# Fitting a minibinder to a helical surface on a short-chain dehydrogenase

A surface that mixes oily and polar side chains poses a chemical problem. Covering a leucine or phenylalanine releases water and is usually rewarded, while covering a charged or polar group carries a cost unless the binder replaces the interactions it had with water. The site considered here, on a short-chain dehydrogenase, presents such a mixture along its helices and a short loop.

Target sequence: MTTLNPFPKRYRPLETNLTDTPPLIIDTEANPQDILEAALQRIRASSELLQTLHCQSFKDGDVEDIPHITHALYLLTQDGCDLLKVAQQRMLNWKAPA

The starting design is a 90-residue minibinder with three helices: SDDDDNDEDDAILRELKKNGTPEEVITAIIKMALKNLDKDFFYLDKLFDKLLKEAKGDKKKRKRLKKEKNIIRKNMEIRVKLAKEIMKMV

The two are predicted to dock like this:
Amino acid sequence: MTTLNPFPKRYRPLETNLTDTPPLIIDTEANPQDILEAALQRIRASSELLQTLHCQSFKDGDVEDIPHITHALYLLTQDGCDLLKVAQQRMLNWKAPA
Amino acid sequence: SDDDDNDEDDAILRELKKNGTPEEVITAIIKMALKNLDKDFFYLDKLFDKLLKEAKGDKKKRKRLKKEKNIIRKNMEIRVKLAKEIMKMV
Repeated sequence: MTTLNPFPKRYRPLETNLTDTPPLIIDTEANPQDILEAALQRIRASSELLQTLHCQSFKDGDVEDIPHITHALYLLTQDGCDLLKVAQQRMLNWKAPA
Repeated sequence: SDDDDNDEDDAILRELKKNGTPEEVITAIIKMALKNLDKDFFYLDKLFDKLLKEAKGDKKKRKRLKKEKNIIRKNMEIRVKLAKEIMKMV
């Protein structure tokens, strides 16, 4: 029940959708390497953002900036991991008989 | 630097796409993703240490910062666990 997908088998909605009709989906029939590279790009963007931020000076608005930062990190890392999960499921279905 | 690591990783992927197996490419990408997820913990800790130091004496701001750090770390731990589980299957 934790991974129920209401879309046709081909499409998997991202966890980060905010609405009841999720507009952002993963095409699970896409090339597995393309899925994995999309995941890596998002996860790298997250670490690159944090690396940049840790070098920056923050002023009196630091607390108000934190929710904006955490939201961006959530979107990037959750989307990246959703893509990894799809790739995992493709590898399990990909196995052919010897 | 971390930027140099990504450049090196991209060179590795280019070579594996030419000369490696699909399994080798997939494994490399997952390892690179896991490495970058681990970097999040390091830089997150550094960022919040700095923010907490700058908020010394401000009890409300420090409480808010500690709460936000904990939320982010817990969410990231879930994602690292998923990536490690995926790595076991490859």

All structures and binding effects described here are predicted by computation, and none is an experimental measurement. Mutations always belong to the binder, and each mutant is made from, and compared with, the best design so far.

## 1. p.Asp2Arg + p.Asn36Phe

This pair is computed to be favorable. In helix 2, binder Asn36 lies against target Arg44 and Ser47 and hydrogen-bonds to the serine. Phe36 keeps both neighbors, has a backbone hydrogen bond with Ser47, and extends to target Leu40. In helix 1, Arg2 only grazes target Gln51, which Asp2 rested against. Covering the leucine with a ring is a plausible source of the gain, although the mutations are not tested separately. Both are carried forward.

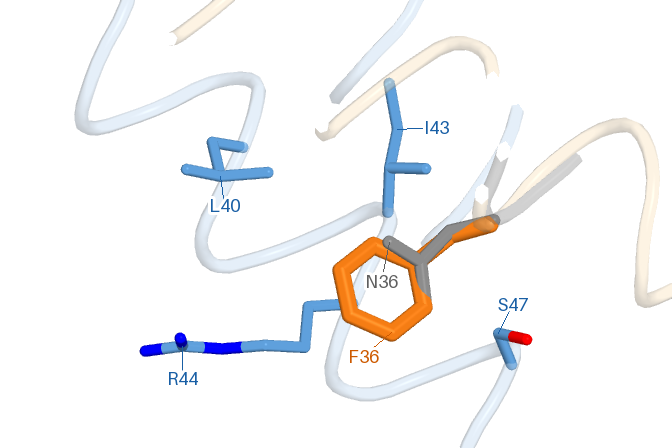
The p.Asn36Phe site, with the old side chain in gray, the new one in orange, and target Leu40, Ile43, Arg44 and Ser47 in blue. Here and below, any dashes link polar atoms that lie close in one sampled model; the text counts only contacts that most of the models share.

## 2. p.Asp10Tyr + p.Met89Gln

Predicted affinity decreases sharply. Binder Asp10, in helix 1, forms a salt bridge with target Arg44. Tyrosine hydrogen-bonds to that arginine and reaches target Leu40, but supplies no countercharge. At the end of helix 3, binder Met89 covers target Gln88, Met91 and Leu92 and has a backbone hydrogen bond with Lys95, whereas glutamine only hydrogen-bonds to Gln88. The new hydrogen bonds probably cannot repay the loss of an ion pair and a hydrophobic contact patch.

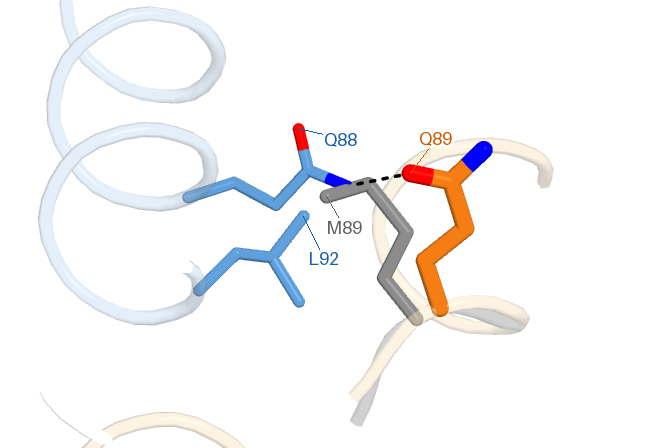
The p.Met89Gln site beside target Gln88 and Leu92, with the old binder superimposed on the new pose.

## 3. p.Ala33Val + p.Ile86Trp

These mutations are expected to reduce affinity. In helix 2, valine firms up the faint contact of Ala33 with target Leu40. In helix 3, tryptophan retains the partners of Ile86, target Leu84, Gln88 and Met91, and adds Leu36 and Ala87. Nearby, binder Arg79 loses target Thr77 and binder Leu82 loses target Lys85. The bulky indole may displace its own helix, so reaching more of the target need not mean fitting it better.

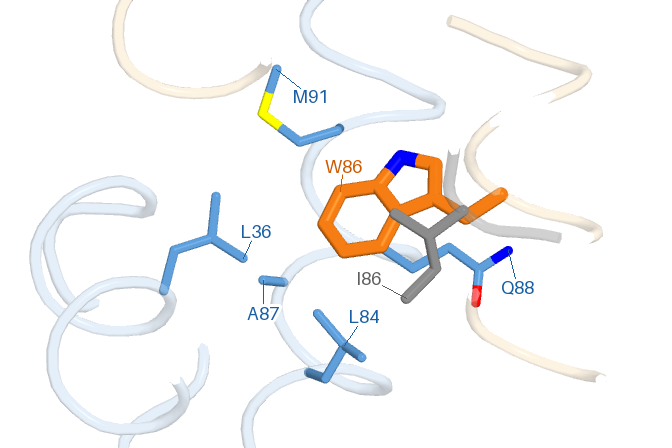
The p.Ile86Trp site among target Leu36, Leu84, Ala87, Gln88 and Met91.

## 4. p.Leu51Phe + p.Glu54Ala + p.Ile78Glu

Predicted affinity increases. Late in helix 2, binder Leu51 meets target Phe58 and Ile66, and phenylalanine extends this hydrophobic cluster to target Val63 and Ile69. Binder Glu54 touches Phe58 but sits near the like charge of target Asp60; alanine removes that charge and rests against target Lys59. Position 78, in helix 3, has no steady target contact before or after. Fuller hydrophobic burial and relief of repulsion are both reasonable explanations. All three mutations are kept.

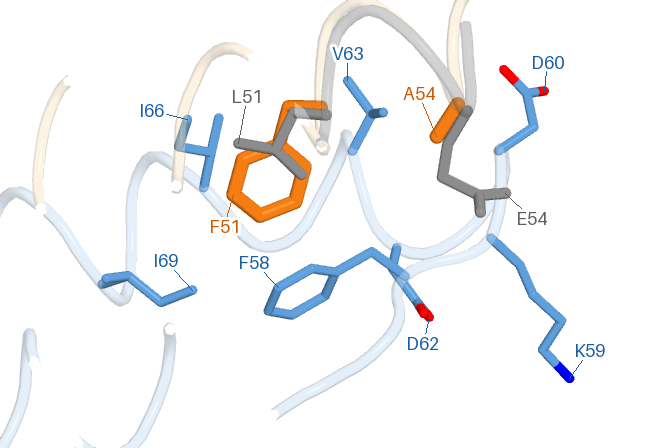
The p.Leu51Phe and p.Glu54Ala sites with target Phe58, Lys59, Asp60, Val63, Ile66 and Ile69.

## 5. p.Lys50Ala + p.Phe51Met + p.Lys61Arg

The combination is computed to be strongly unfavorable. Binder Lys50, in helix 2, hydrogen-bonds to the backbone of target His54 and Gln56 and lies along Phe58, all of which alanine gives up. Met51 stays in the hydrophobic cluster but no longer reaches target Ile69. In helix 3, Arg61 contacts target Val63 in place of the salt bridges from Lys61 to target Asp60 and Glu64. Several holds around the target loop weaken together, which may explain the size of the loss.

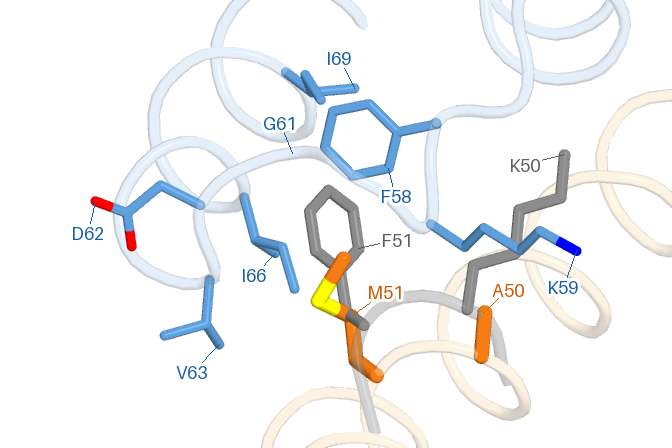
The p.Phe51Met and p.Lys50Ala sites with target Phe58, Lys59, Val63, Ile66 and Ile69.

## 6. p.Lys50Arg + p.Ala55Met

Here predicted affinity decreases. Arginine preserves the contacts of Lys50 and adds a hydrogen bond to the backbone of target Leu53. Further along helix 2, Met55 settles against target Val63, which Ala55 only brushes. Binder Phe51 and Leu65 both lose that valine, however, so methionine may simply compete with its neighbors for the same surface.

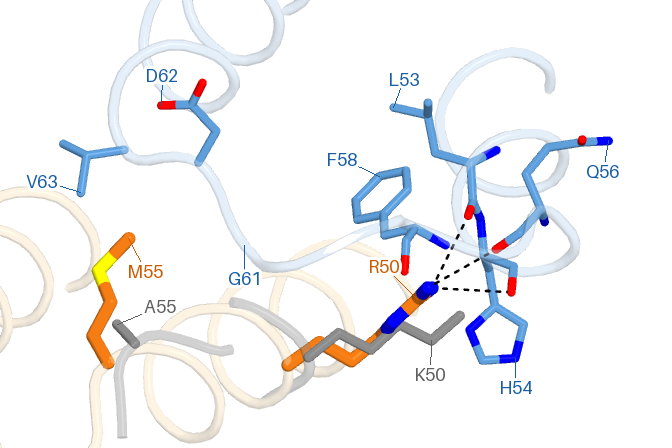
The p.Lys50Arg and p.Ala55Met sites with target Leu53, His54, Gln56, Phe58 and Val63.

## 7. p.Asp10Glu + p.Phe48Trp + p.Phe51Trp

This mutant is computed to be unfavorable. Binder Glu10 retains the salt bridge to target Arg44, and Trp48, in helix 2, meets target Ile66 just as Phe48 does. Trp51 keeps target Phe58, Ile66 and Ile69 while exchanging Val63 for Thr70. These similar contacts do not readily explain the decline, though two indoles a helical turn apart could crowd each other.

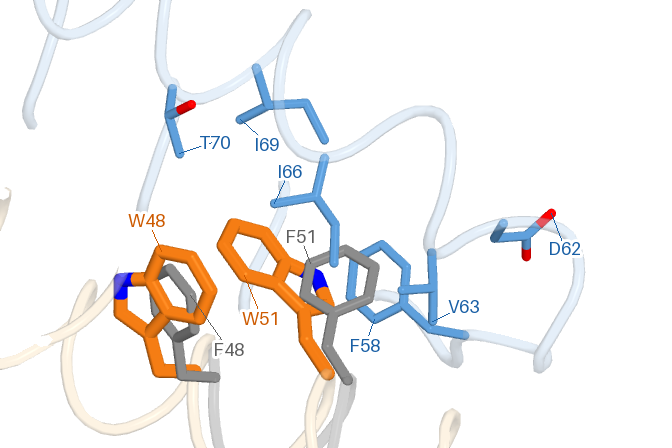
The p.Phe51Trp and p.Phe48Trp sites with target Phe58, Val63, Ile66, Ile69 and Thr70.

## 8. p.Leu13Ala + p.Phe51His + p.Leu65Asn

These changes are expected to reduce affinity greatly. Histidine at binder position 51 holds target Val63 and Ile66 but releases Phe58 and Ile69. In helix 3, binder Leu65 also covers Val63 and Ile66, while asparagine finds no steady partner. Ala13, in helix 1, loses only a marginal contact with target Leu40. The likeliest cause is the arrival of two polar side chains at one hydrophobic patch.

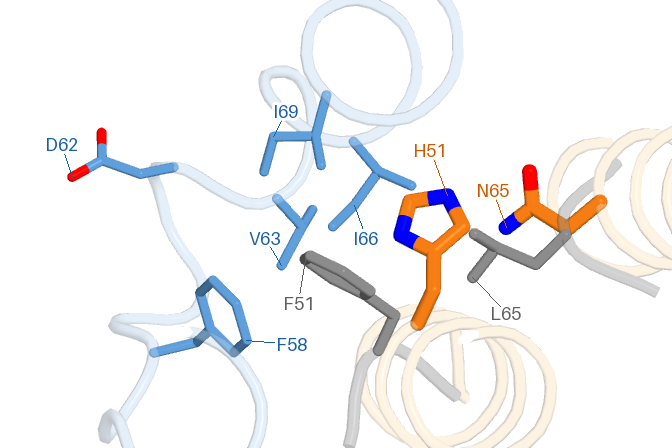
The p.Phe51His and p.Leu65Asn sites with target Phe58, Val63, Ile66 and Ile69.

## 9. p.Lys50Arg + p.Ile72Lys + p.Val90Ala

Predicted affinity decreases with this set. Binder Arg50 again adds a hydrogen bond to the backbone of target Leu53. Replacing Ile72 in helix 3 with lysine leaves little contact with target Thr70, and shortening the terminal Val90 nearly uncovers target Met91. Lost nonpolar contact could account for the result, but arginine is shared with mutant 6 and may itself contribute.

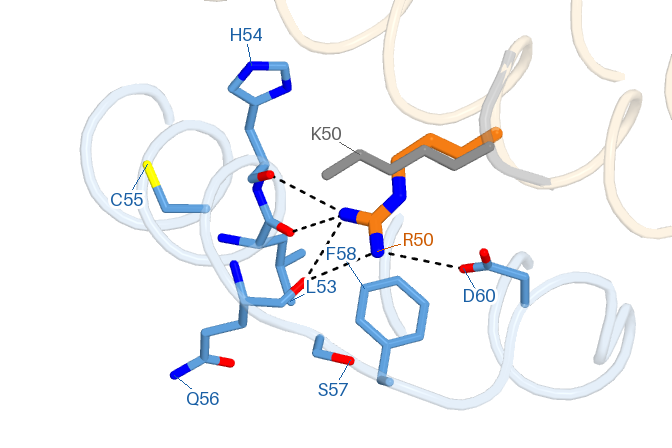
The p.Lys50Arg site with target Leu53, His54, Gln56 and Phe58.

## 10. p.Asp40Ala + p.Arg79Ser

The pair is expected to enhance affinity. Binder Asp40, midway along helix 2, hydrogen-bonds to target Ser47 and lies against Leu50; alanine simply rests on the serine. In helix 3, Arg79 contacts target Thr77 and Cys81 and hydrogen-bonds to Gln78, while serine only skims this surface.

Direct contacts are lost, yet neither old side chain has a salt bridge to the target. Removing them may spare the cost of stripping water from charged groups. It may also let the helices settle, since binder Leu44 now meets target Leu50 and binder Phe48 meets target Thr70. Both mutations enter the best design so far.

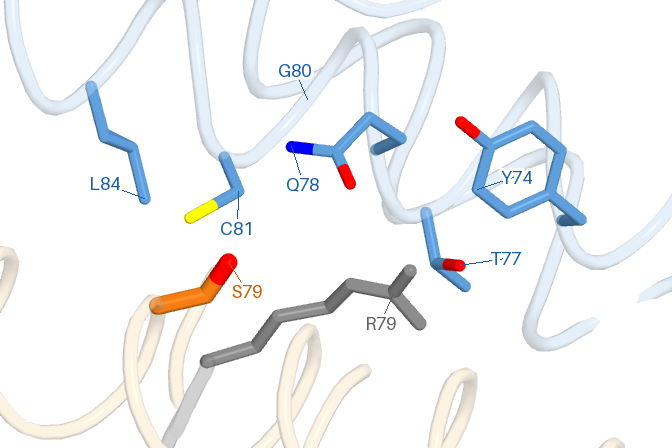
The p.Arg79Ser site with target Thr77, Gln78, Gly80, Cys81 and Leu84.

## 11. p.Leu13Met + p.Glu78Asp

Predicted affinity is essentially unchanged. Met13 loses the slight contact of binder Leu13 with target Leu40. Binder Glu78 by now lies against target Cys81, and the shorter aspartate scarcely reaches it. Both contacts appear peripheral, and neither mutation is kept.

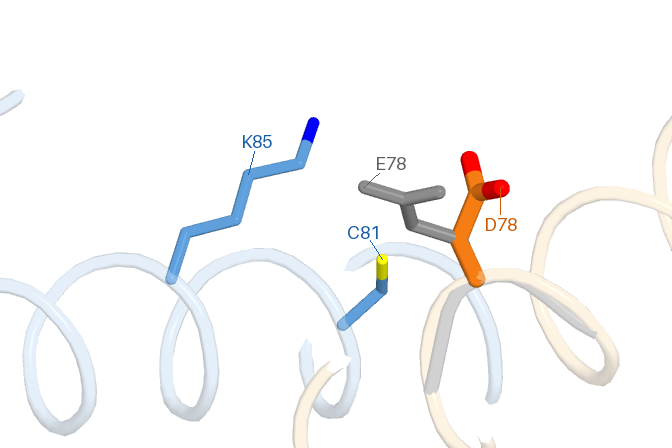
The p.Glu78Asp site with target Cys81 and Lys85.

## 12. p.Asn6Asp + p.Glu23Lys + p.Ala40Ser

This mutant is computed to be about neutral. In helix 1, binder Asn6 touches target Arg44 and hydrogen-bonds to Glu48, whereas aspartate puts a like charge near that glutamate. Early in helix 2, Lys23 abandons the contact of Glu23 with target Trp94. Binder Ser40 restores a hydrogen bond to target Ser47 without restoring a charge. The effects may be small or may cancel, and the best design so far stands.

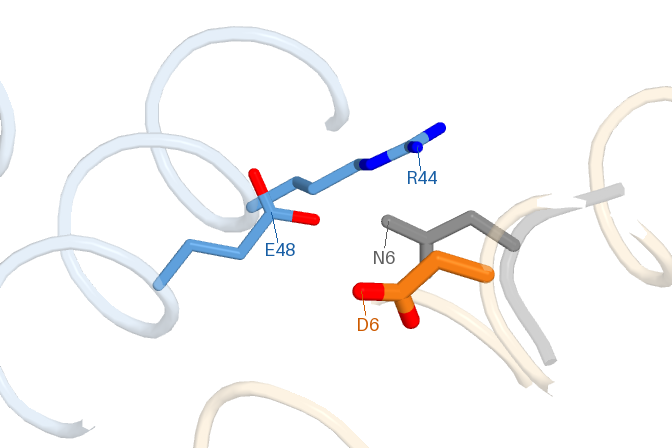
The p.Asn6Asp site with target Arg44 and Glu48.

## 13. p.Leu13Trp + p.Lys88Arg

No appreciable change in affinity is expected. Binder Trp13 rests against target Glu37 instead of grazing Leu40, and position 88 in helix 3 has no steady partner as lysine or arginine. With leucine, methionine and tryptophan all tolerated, position 13 seems to contribute little. The mutant is set aside.

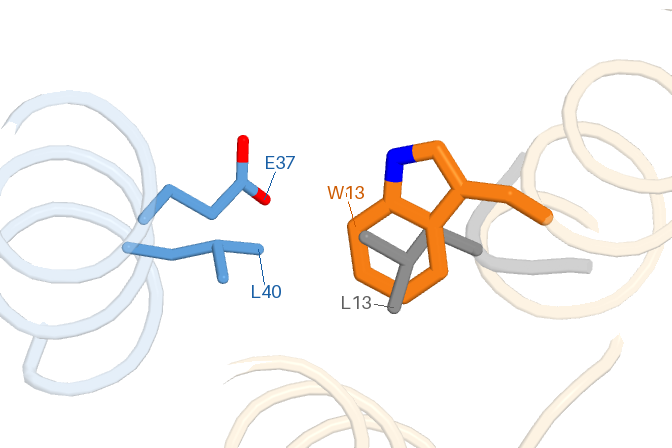
The p.Leu13Trp site with target Glu37 and Leu40.

## 14. p.Leu44Arg + p.Lys53Arg + p.Ile71Tyr

Predicted affinity stays about level. In helix 2, binder Arg44 maintains the contact of Leu44 with target Leu50, presumably through its aliphatic stem, and position 53 remains away from the target. In helix 3, Tyr71 adds target Thr70 to the contact of Ile71 with target Tyr74. Binder Phe51 meanwhile loses target Ile69 and Thr70, suggesting that contacts are redistributed without net gain. None of the three is retained.

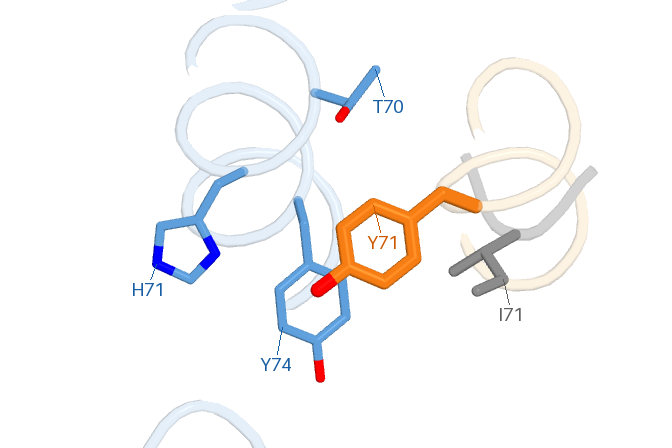
The p.Ile71Tyr site with target Thr70, His71 and Tyr74.

## 15. p.Ala33Met + p.Asn75Thr

The computed effect is roughly neutral. Binder Met33 reaches well beyond alanine, to target Leu36, Ala39, Leu40, Ile43 and Leu84. In helix 3, Thr75 stays against target Thr77 and Gln78 and gains Cys81, but lacks the hydrogen bonds that Asn75 makes to the first two. A hydrophobic gain may offset a polar loss, and the pair is not adopted. Evidently position 33 has room for more than alanine, which points tentatively to Trp86 or the branching of valine as the difficulty in mutant 3.

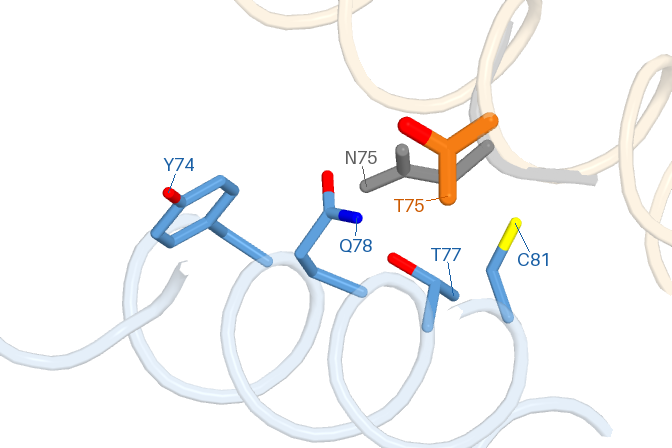
The p.Asn75Thr site with target Tyr74, Thr77, Gln78 and Cys81.

## 16. p.Ile26Val + p.Leu44Gly

Affinity is expected to remain much the same. Early in helix 2, Val26 keeps the contacts of Ile26 with target Leu36 and Met91 and also meets Trp94. Gly44 almost entirely gives up target Leu50. Together with mutant 14, this suggests that binder position 44 does not require leucine. The best design so far is unchanged.

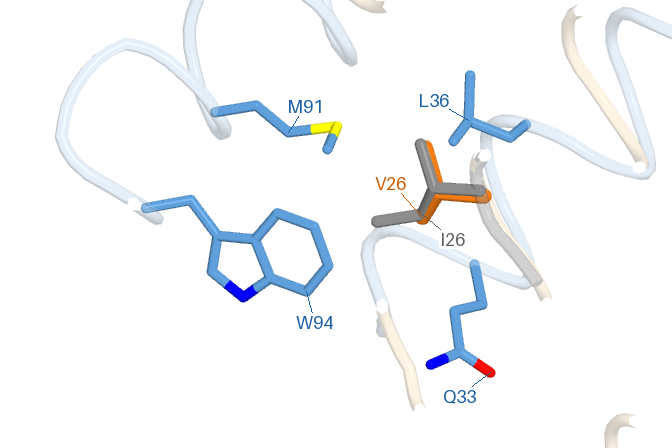
The p.Ile26Val site with target Gln33, Leu36, Met91 and Trp94.

## 17. p.Phe51Trp + p.Lys88Arg

This pair is computed to make little difference. Binder Trp51 keeps target Ile66, Ile69 and Thr70 but loses Phe58, and Arg88 again has no steady partner. Binder Lys50 also loses its hydrogen bonds to the target backbone, so these seem dispensable here. Tryptophan is tolerated beside Phe48, which fits the crowding proposed for mutant 7, although the backgrounds differ. Neither mutation is kept.

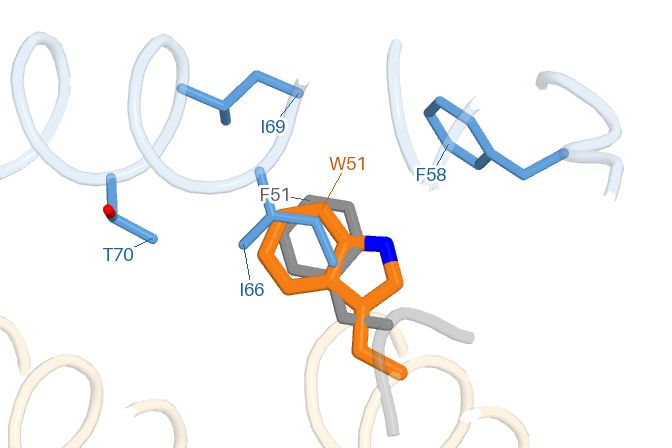
The p.Phe51Trp site with target Phe58, Ile66, Ile69 and Thr70.

## The resulting design

The best design overall is mutant 10, which carries p.Asp2Arg + p.Asn36Phe + p.Asp40Ala + p.Leu51Phe + p.Glu54Ala + p.Ile78Glu + p.Arg79Ser. It is computed to be far more favorable than the starting design, and its interface is predicted with confidence.

Final sequence: SRDDDNDEDDAILRELKKNGTPEEVITAIIKMALKFLDKAFFYLDKLFDKFLKAAKGDKKKRKRLKKEKNIIRKNMEESVKLAKEIMKMV

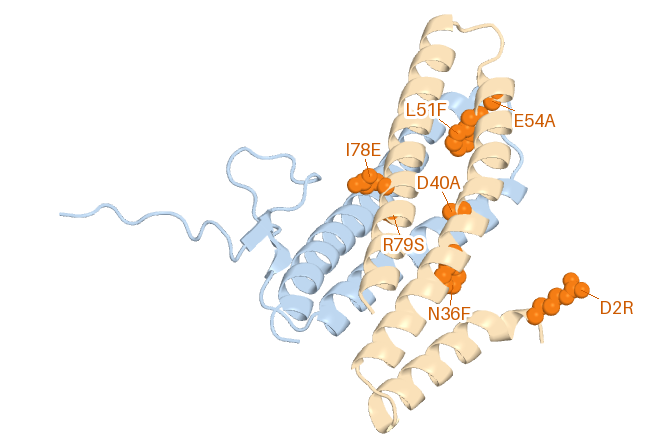
The whole final complex, with the target in pale blue, the binder in pale orange, and side chains that differ from the start as orange spheres.

## What this target wants from a binder

The predictions favor hydrophobic side chains on three patches, although grouped mutations leave individual contributions uncertain. Binder Phe36 joins Ile29 and Met32 over target Leu40. A large nonpolar ring at binder position 51 suits target Phe58, Ile66 and Ile69, with leucine retained nearby at binder position 65. Binder Ile26, Ile86, Met89 and Val90 supply aliphatic cover around target Met91.

Charges are favored where they have partners: binder Asp10 with target Arg44, and binder Lys17 with target Glu37. Binder Lys50, which reaches the target backbone, and Lys61 are best left in place. Small, uncharged side chains are preferred at binder positions 40, 54 and 79, while positions 13, 44, 53 and 88 appear permissive.

The predictions argue against polar replacements on the hydrophobic patches, an acid beside target Asp60, and unpaired charges within the interface. They also discourage extra bulk at binder positions 48, 55 and 86, where a larger side chain may displace or crowd neighbors that already fit.